# Substitutions in a nanobody designed against an eL8/eL30/eS12/Gadd45 domain protein

The target is a ribosomal protein eL8/eL30/eS12/Gadd45 domain-containing protein from Gemmatimonadota.

Target sequence: MIGMDAAQQRKLVGLIGLGVRGRGAIIGVQQVREAARRGKLHLAIAAPDASSNSLEKVLPLLHARGITVVAGPSAVELGSAAGREATAVIGIVDKGLAKGIRALSLGPMPDTRRDGEELG

Starting nanobody, numbered sequentially along the chain: EVQLVESGGGLVQPGGSLRLSCAASGYNFLLAYSGWYRQAPGKGREFVAAIDTRGKTTYADSVKGRFTISRDNSKNTVYLQMNSLRAEDTAVYYCAARLRSFGGGDYWGQGTQVTVSS

Folding the sequences together gives this model.
């Protein structure tokens, strides 16, 4: 029922900023699509308030490639973490950074559940 | 703030139809596994139907062929079309969502009553 708490959000924002400065993270729908096609993405973080148009441009490709997509903070907060304006999606290309981000207690994969399995 | 708001419940005769809606806010449902559950008086909550982030649908055996889950990306809304309703379909129907997010998260609506009665 509850989204990310303030401590988790600060850790995520810090890791994204580190990734951008160290060239382990890429910003934006087009760049994420390109990295996904080249097999360079380990994780993607999507703003939950991003427009359906933005998400539809990227999610089918990420899903087809088996790339984990996690709901992050708002588009404004995600962009701010990267030193940018509002951003719909950030891709993680550094394996170690992706591991660090996953350590923030990701929930179960919706797409790995069997048919008819209850939410809960 | 994540909110799920159901509508479309009501009283209907056996054999009739209803369409439930679930409007999501605070997140885009393309990032979520979404579903419908129901709870009849004195019984546990049971799974009815789900649609995953890729659009794949799943149904409980008791509703297959009668109920259809769908979604409208432009309205951020999930639907449950219920046809050929029976008395045993009487229940409170809940919209539910699971986002892959940090800290995890299952979200539930307040529920909408469906009553199938002569």
């Amino acid at each position: 029922m509850i989204g990310m708490d303030a401590a988790q959000q600060r850790k995520l924002v810090g890791l994204i900023g580190l990734g951008v400065r160290g060239r382990g993270a890429i910003i934006g729908v087009q760049q994420v699509r390109e990295a996904a096609r080249r097999g360079k993405l380990h994780l993607a973080i999507a703003a939950p308030d991003a427009s359906s148009n933005s998400l539809e441009k990227v999610l089918p490709l990420l899903h087809a490639r088996g790339i984990t997509v996690v709901a992050g903070p708002s588009a404004v907060e995600l962009g701010s973490a990267a030193g940018r304006e509002a951003t719909a999606v950030i891709g993680i290309v550094d394996k170690g950074l992706a591991k660090g981000i996953r350590a923030l207690s990701l929930g179960p994969m919706p797409d790995t559940r069997r048919d008819g399995e209850e939410l809960g | 703030e994540v909110q799920l708001v159901e509508s479309g419940g009501g009283l209907v005769q056996p054999g009739g139809s209803l369409r439930l809606s679930c409007a999501a806010s605070g997140y885009n449902f393309l990032l979520a596994y979404s579903g419908w559950y129901r709870q009849a008086p004195g019984k546990g909550r049971e799974f009815v139907a789900a649609i995953d982030t890729r659009g794949k649908t799943t149904y409980a055996d008791s509703v297959k062929g009668r109920f259809t889950i769908s979604r409208d990306n432009s309205k951020n809304t999930v639907y449950l079309q219920m046809n050929s309703l029976r008395a045993e379909d009487t229940a409170v129907y809940y919209c539910a969502a699971r986002l892959r997010s940090f800290g995890g998260g299952d979200y539930w609506g307040q529920g909408t009553q469906v009553t199938v009665s002569s």

All structures and binding effects described here are computed predictions, not measurements.

## Mutant 1

The nanobody receives D to N at position 52 (CDR2), R to V at position 100 and G to Q at position 103 (both CDR3). D52 has no lasting contact, while R100 and G103 form backbone hydrogen bonds with target A71 and S105, respectively.

Predicted binding is reduced, and the starting sequence remains the working design. The complex cannot be modelled reliably, so contacts offer no explanation.

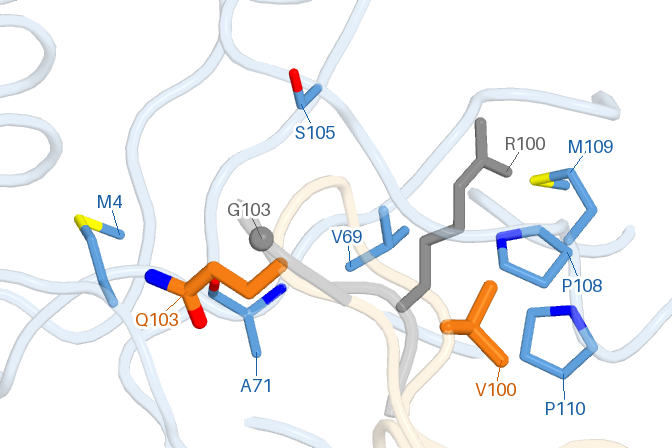
G103Q and R100V laid onto the earlier pose near target M4, A71, S105 and P110, with old side chains gray, new ones orange and target residues blue. Dashes in these pictures mark polar contacts in a single prediction; the discussion ignores those that don't recur across predictions.

## Mutant 2

R to V at position 100 returns, now with F to I at position 29 in CDR1. F29 has no regular partner, and R100 holds target A71 through its backbone.

This mutant comes out ahead in the prediction and becomes the working design. V100 keeps the bond and rests against target P110, while I29 stays out of contact. A compact, β-branched side chain plausibly suits this backbone pairing with a target strand, though the credit cannot be divided between the substitutions.

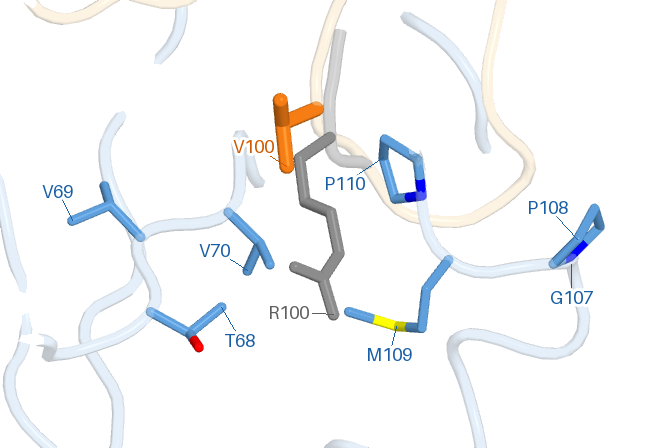
R100V beside target V69, V70 and P110.

## Mutant 3

The substitutions are Y to R at positions 27 and 33 in CDR1, and R to K at position 98 in CDR3. Y27 grazes target I2 and P48; Y33 and R98 both lean on target L119.

The combination is computed to be unfavorable. R27 meets P48 and K98 retains L119, but R33 hardly reaches it. The nanobody moves, losing contacts with target I2 and E118. Arginine may be a poor replacement for a ring against leucine.

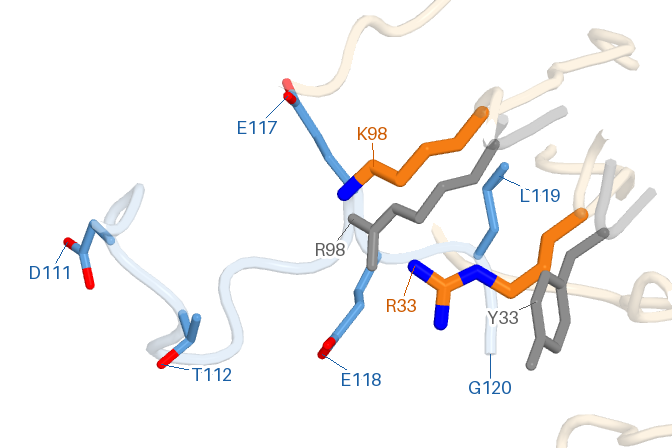
R98K and Y33R near target E117, E118 and L119.

## Mutant 4

Here the nanobody takes L to V at position 31 in CDR1 and F to Y at position 102 in CDR3. L31 touches target A46, P48 and L55. F102 sits among target M4, L12, V70, I101, L104 and S105.

The pair falls behind in the prediction. In an altered pose, V31 trades A46 and L55 for target A71, and Y102 gains target Q8 but loses V70, I101 and S105. Valine may be too short, and the hydroxyl may fit poorly in a largely hydrophobic pocket.

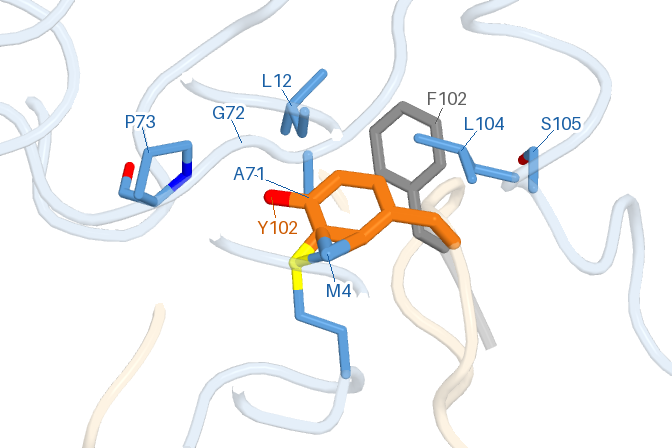
F102Y with target M4, L12, L104 and S105.

## Mutant 5

L to K at position 30 in CDR1 accompanies T to D at position 58 in CDR2. L30 lies along a target helix at S52, L55 and E56, whereas T58 has no consistent contact.

Predicted binding is reduced. D58 forms a salt bridge with target R113, but the nanobody repositions and K30 only brushes target L59. The new charge pair apparently does not repay the lost helix packing.

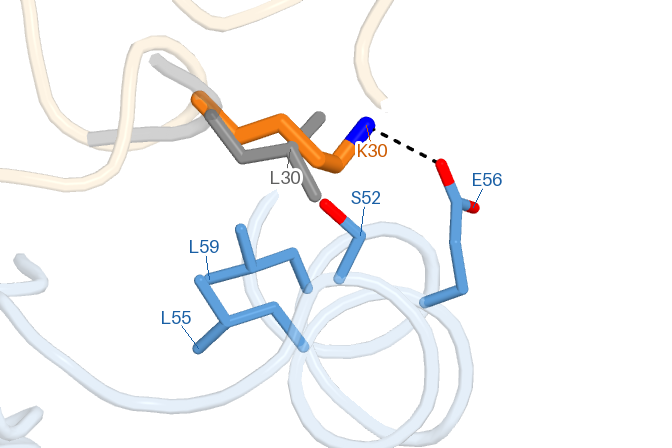
L30K beside target S52, L55, E56 and L59.

## Mutant 6

Both substitutions are in CDR1: L to Y at position 30 and Y to M at position 33. The old residues contact the target's S52–E56 stretch and L119, respectively.

The mutant comes out far behind in the prediction, with no trustworthy binding arrangement. Tyrosine might be too bulky against the helix, but there are no contacts to test that idea.

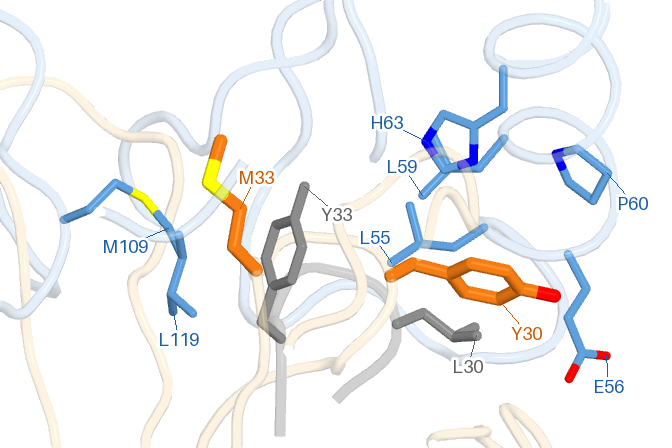
L30Y and Y33M with target L55, E56, L59 and L119.

## Mutant 7

Y to T at position 33 is paired with G to Q at position 103. Y33 touches target L119, and in the working design G103 makes its backbone hydrogen bond with target G3.

Predicted binding is improved, and both substitutions are carried forward. T33 still reaches L119, so that contact needs no ring. Q103 preserves the bond and adds packing against target G3 and M4. Filling space that glycine leaves empty is a likely benefit, although threonine may also contribute.

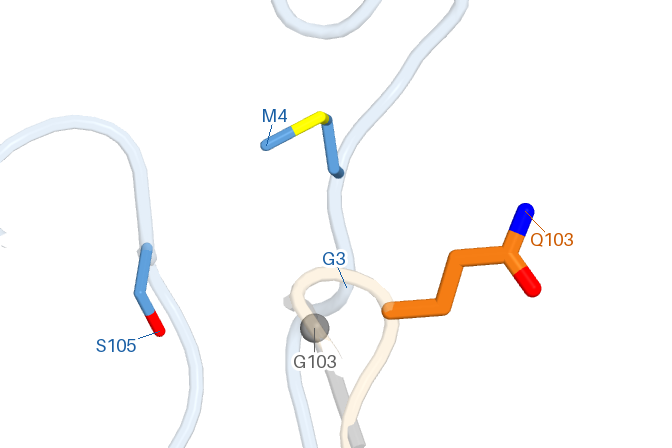
G103Q next to target G3, M4 and S105.

## Mutant 8

This mutant carries T to Q at position 53 in CDR2 and F to M at position 102. T53 skims target H63, while F102 contacts target M4, L12, V70 and I101.

The change is computed to be strongly unfavorable. Q53 gains packing and a hydrogen bond with H63, but M102 exchanges V70 and I101 for target L104 and S105. Nanobody Y37 also releases target L119. Flexible methionine probably fills the pocket less well than a rigid ring.

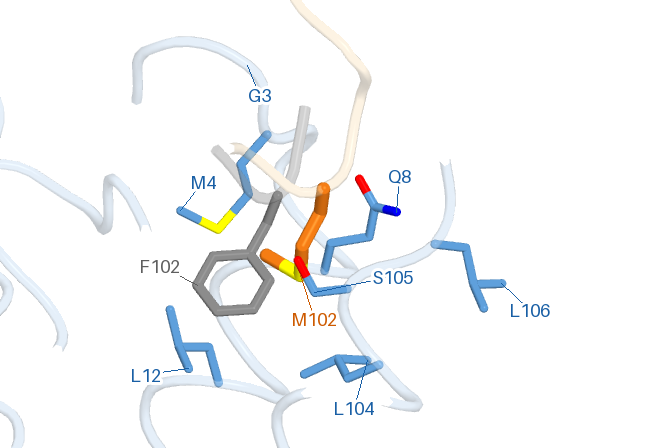
F102M among target M4, L12, L104 and S105.

## Mutant 9

CDR1 receives L to R at position 30 and T to L at position 33. L30 rests on target S52, L55 and E56, and T33 on target L119.

Predicted binding is greatly reduced, and no dependable pose emerges. The cause is unresolved, but having target E56 nearby is evidently no guarantee that a positive charge at position 30 will help.

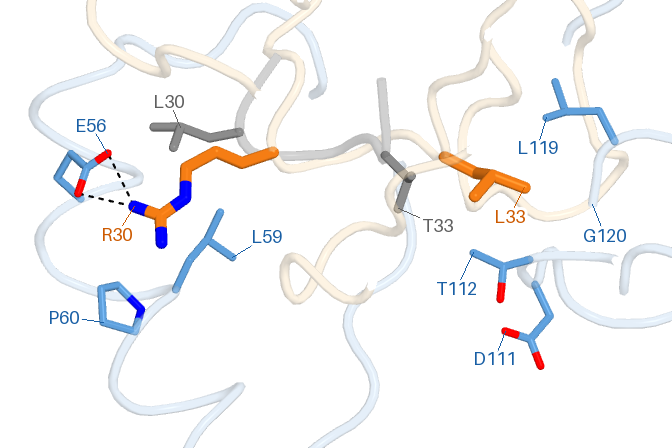
L30R and T33L near target E56, L59 and L119.

## Mutant 10

The substitutions are L to I at position 31, A to L at position 97 in CDR3, and V to Y at position 100. L31 contacts target A46, P48 and L55, and A97 just reaches target L119. V100 touches target V70 and P110 while bonding to A71.

The prediction puts this mutant far behind. I31 loses L55, L97 remains marginal, and Y100 keeps only glancing contacts, without the backbone bond. The large ring may disturb pairing with the target strand.

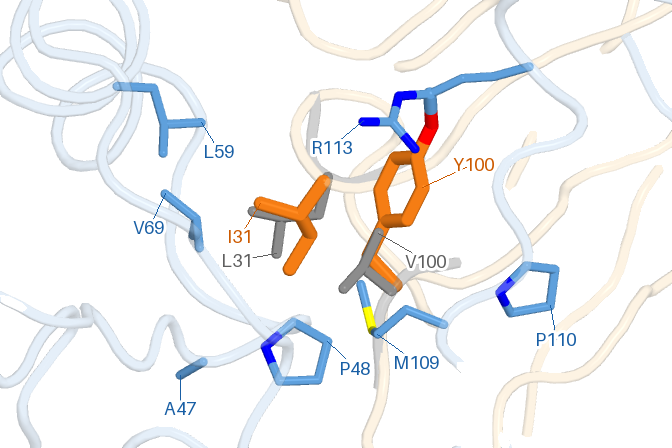
L31I and V100Y with target P48, L59, V69 and P110.

## Mutant 11

CDR2 takes D to N at position 52, T to I at position 57 and T to N at position 58. None of the old residues touches the target consistently.

The set is computed to be favorable and joins the working design. The new residues make no lasting contacts either, so the interface does not explain the gain. The design now contains all three substitutions of mutant 1, suggesting that their effect depends on the surrounding sequence.

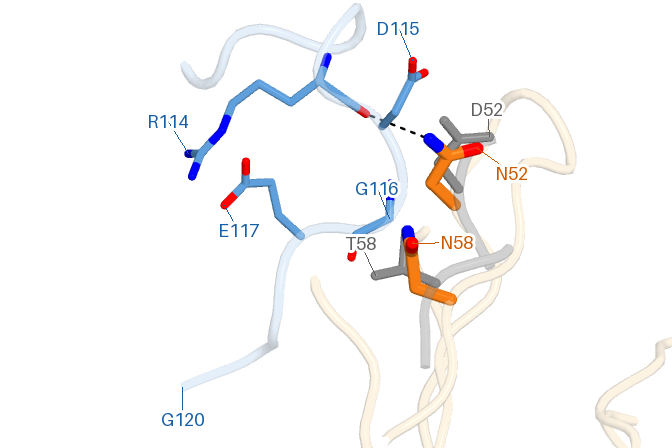
D52N and T58N with target R114, D115 and E117.

## Mutant 12

The nanobody gets L to I at position 30, A to H at position 96 in CDR3, and F to L at position 102. L30 lies on the target helix, and A96 grazes target L119. F102 now contacts target M4, L12, V70, I101, L104, S105 and M109, with hydrogen bonds to S105 and L106.

Predicted binding is sharply reduced. The nanobody resettles, I30 swaps target S52 for L59, and H96 finds no partner. L102 keeps M4, L12, V70 and I101 but loses the rest, including the bonds. Hydrophobicity alone seems insufficient for this pocket.

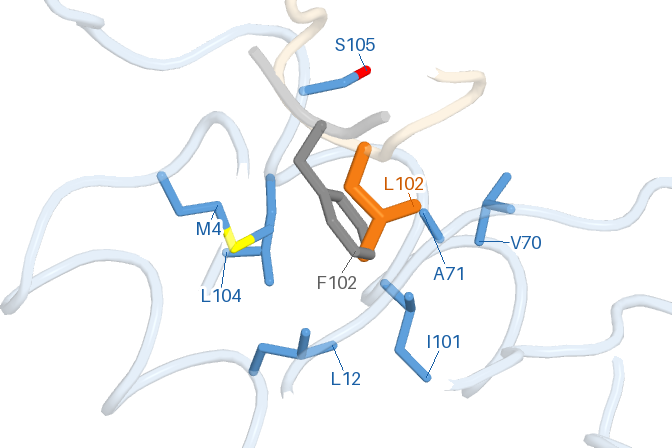
F102L among target M4, L12, V70 and I101.

## Mutant 13

L to N at position 30 comes with A to Y at position 96. L30 covers target S52, L55 and E56, while A96 is at the edge of target L119.

This pair is computed to be highly unfavorable, and its placement on the target is uncertain. Lost hydrophobic packing or crowding by tyrosine could be responsible, but contacts cannot decide the matter.

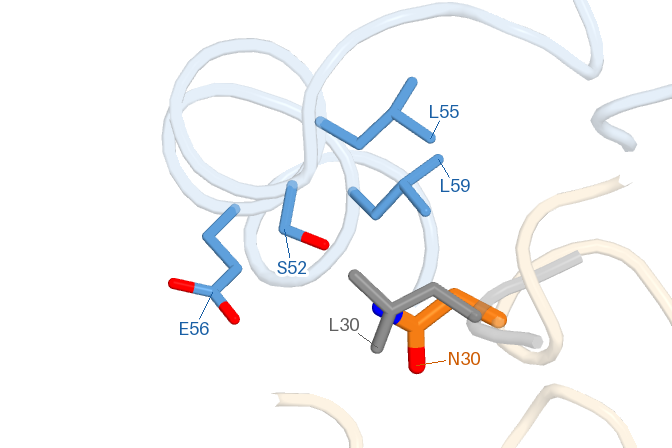
N in place of L30 beside target S52, L55 and E56.

## Mutant 14

Neighbors in CDR3 change together: V to L at position 100 and S to V at position 101. V100 holds target V70, A71 and P110, and S101 lightly touches target G3, V70 and A71.

The mutant lands far behind in the prediction. L100 retains V70 but loses P110 and the A71 bond, and V101 adds no firm contact. Nanobody F102 also loses its bond to target S105. Either substitution could distort the loop.

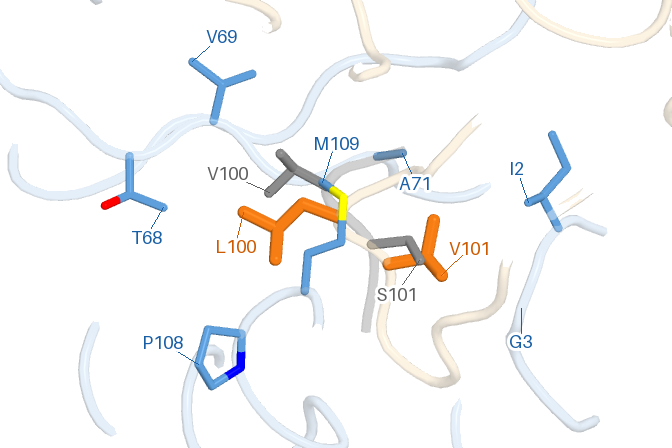
V100L and S101V near target G3, V69 and A71.

## Mutant 15

T to V at position 53 is combined with F to D at position 102. T53 brushes target H63, and F102 fills the pocket around target M4, L12, V70 and I101.

Predicted binding is much reduced. V53 remains peripheral, and D102 keeps only a faint contact with target S105. The nanobody shifts, breaking the bond from its V100 to target A71. Burying a carboxylate among hydrophobic side chains is costly, which probably explains the vacated pocket.

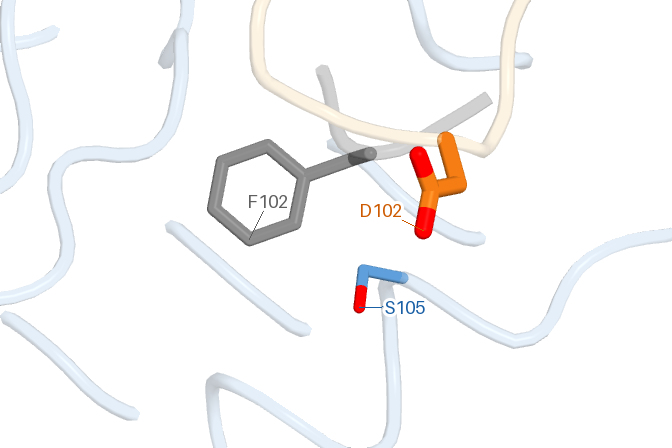
F102D beside target S105, with the old binder laid onto the new pose.

## Mutant 16

CDR3 receives R to E at position 98, F to Y at position 102 and Q to N at position 103. R98 leans on target L119, and F102 occupies its pocket. Q103 bonds to target G3 and lies against G3, M4 and L106.

The mutant comes out far behind in the prediction. E98 and N103 make only weak contacts, and the G3 bond disappears. Y102 touches target M4 and S105–G107 but leaves L12, V70 and I101. As in mutant 4, the pocket appears to disfavor the hydroxyl, though all three substitutions may contribute.

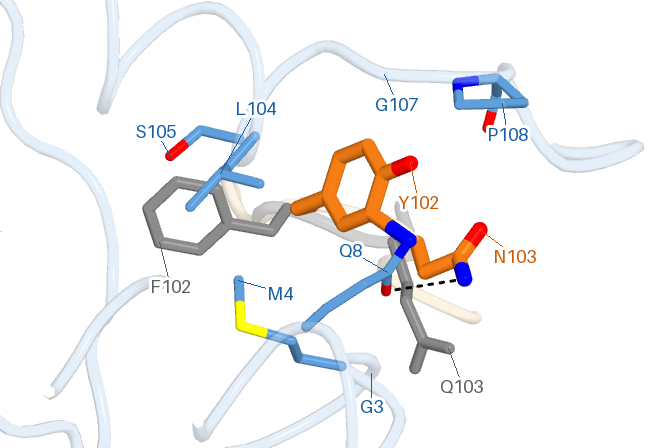
F102Y and Q103N near target G3, M4, S105 and G107.

## The final design and what the target favors

Mutant 11 is the best design overall, combining its substitutions with those of mutants 2 and 7. It comes out far ahead of the start in the prediction, and its interface is modelled with moderate confidence.

Final sequence: EVQLVESGGGLVQPGGSLRLSCAASGYNILLATSGWYRQAPGKGREFVAAINTRGKINYADSVKGRFTISRDNSKNTVYLQMNSLRAEDTAVYYCAARLVSFQGGDYWGQGTQVTVSS

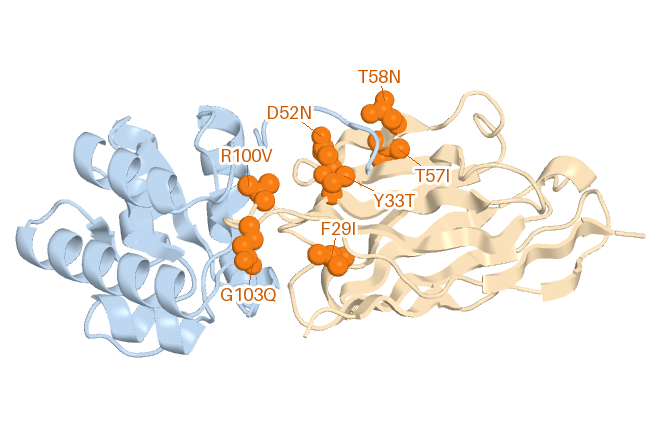
The final complex, with the target pale blue, the binder pale orange and side chains that differ from the start as orange spheres.

The predictions favor a CDR3 anchored by phenylalanine at position 102, in the hydrophobic pocket of target M4, L12, V70, I101 and L104. Around it, they favor compact valine at 100 and glutamine at 103, whose backbones bond to target A71 and G3. In CDR1, leucines at 30 and 31 cover the target helix around L55, and N28 hydrogen-bonds to target P48, A50 and S52. Nanobody T33, Y37 and R98 gather around target L119, where a small residue suffices at 33. The CDR2 set N52, I57 and N58 is favored without a contact to explain it.

Substitutions always came in groups, so individual preferences are inferences. Even so, the predictions argue against replacing F102 or L30, enlarging V100, or giving up hydrophobic packing and backbone bonds for a salt bridge or hydrogen bond at the rim.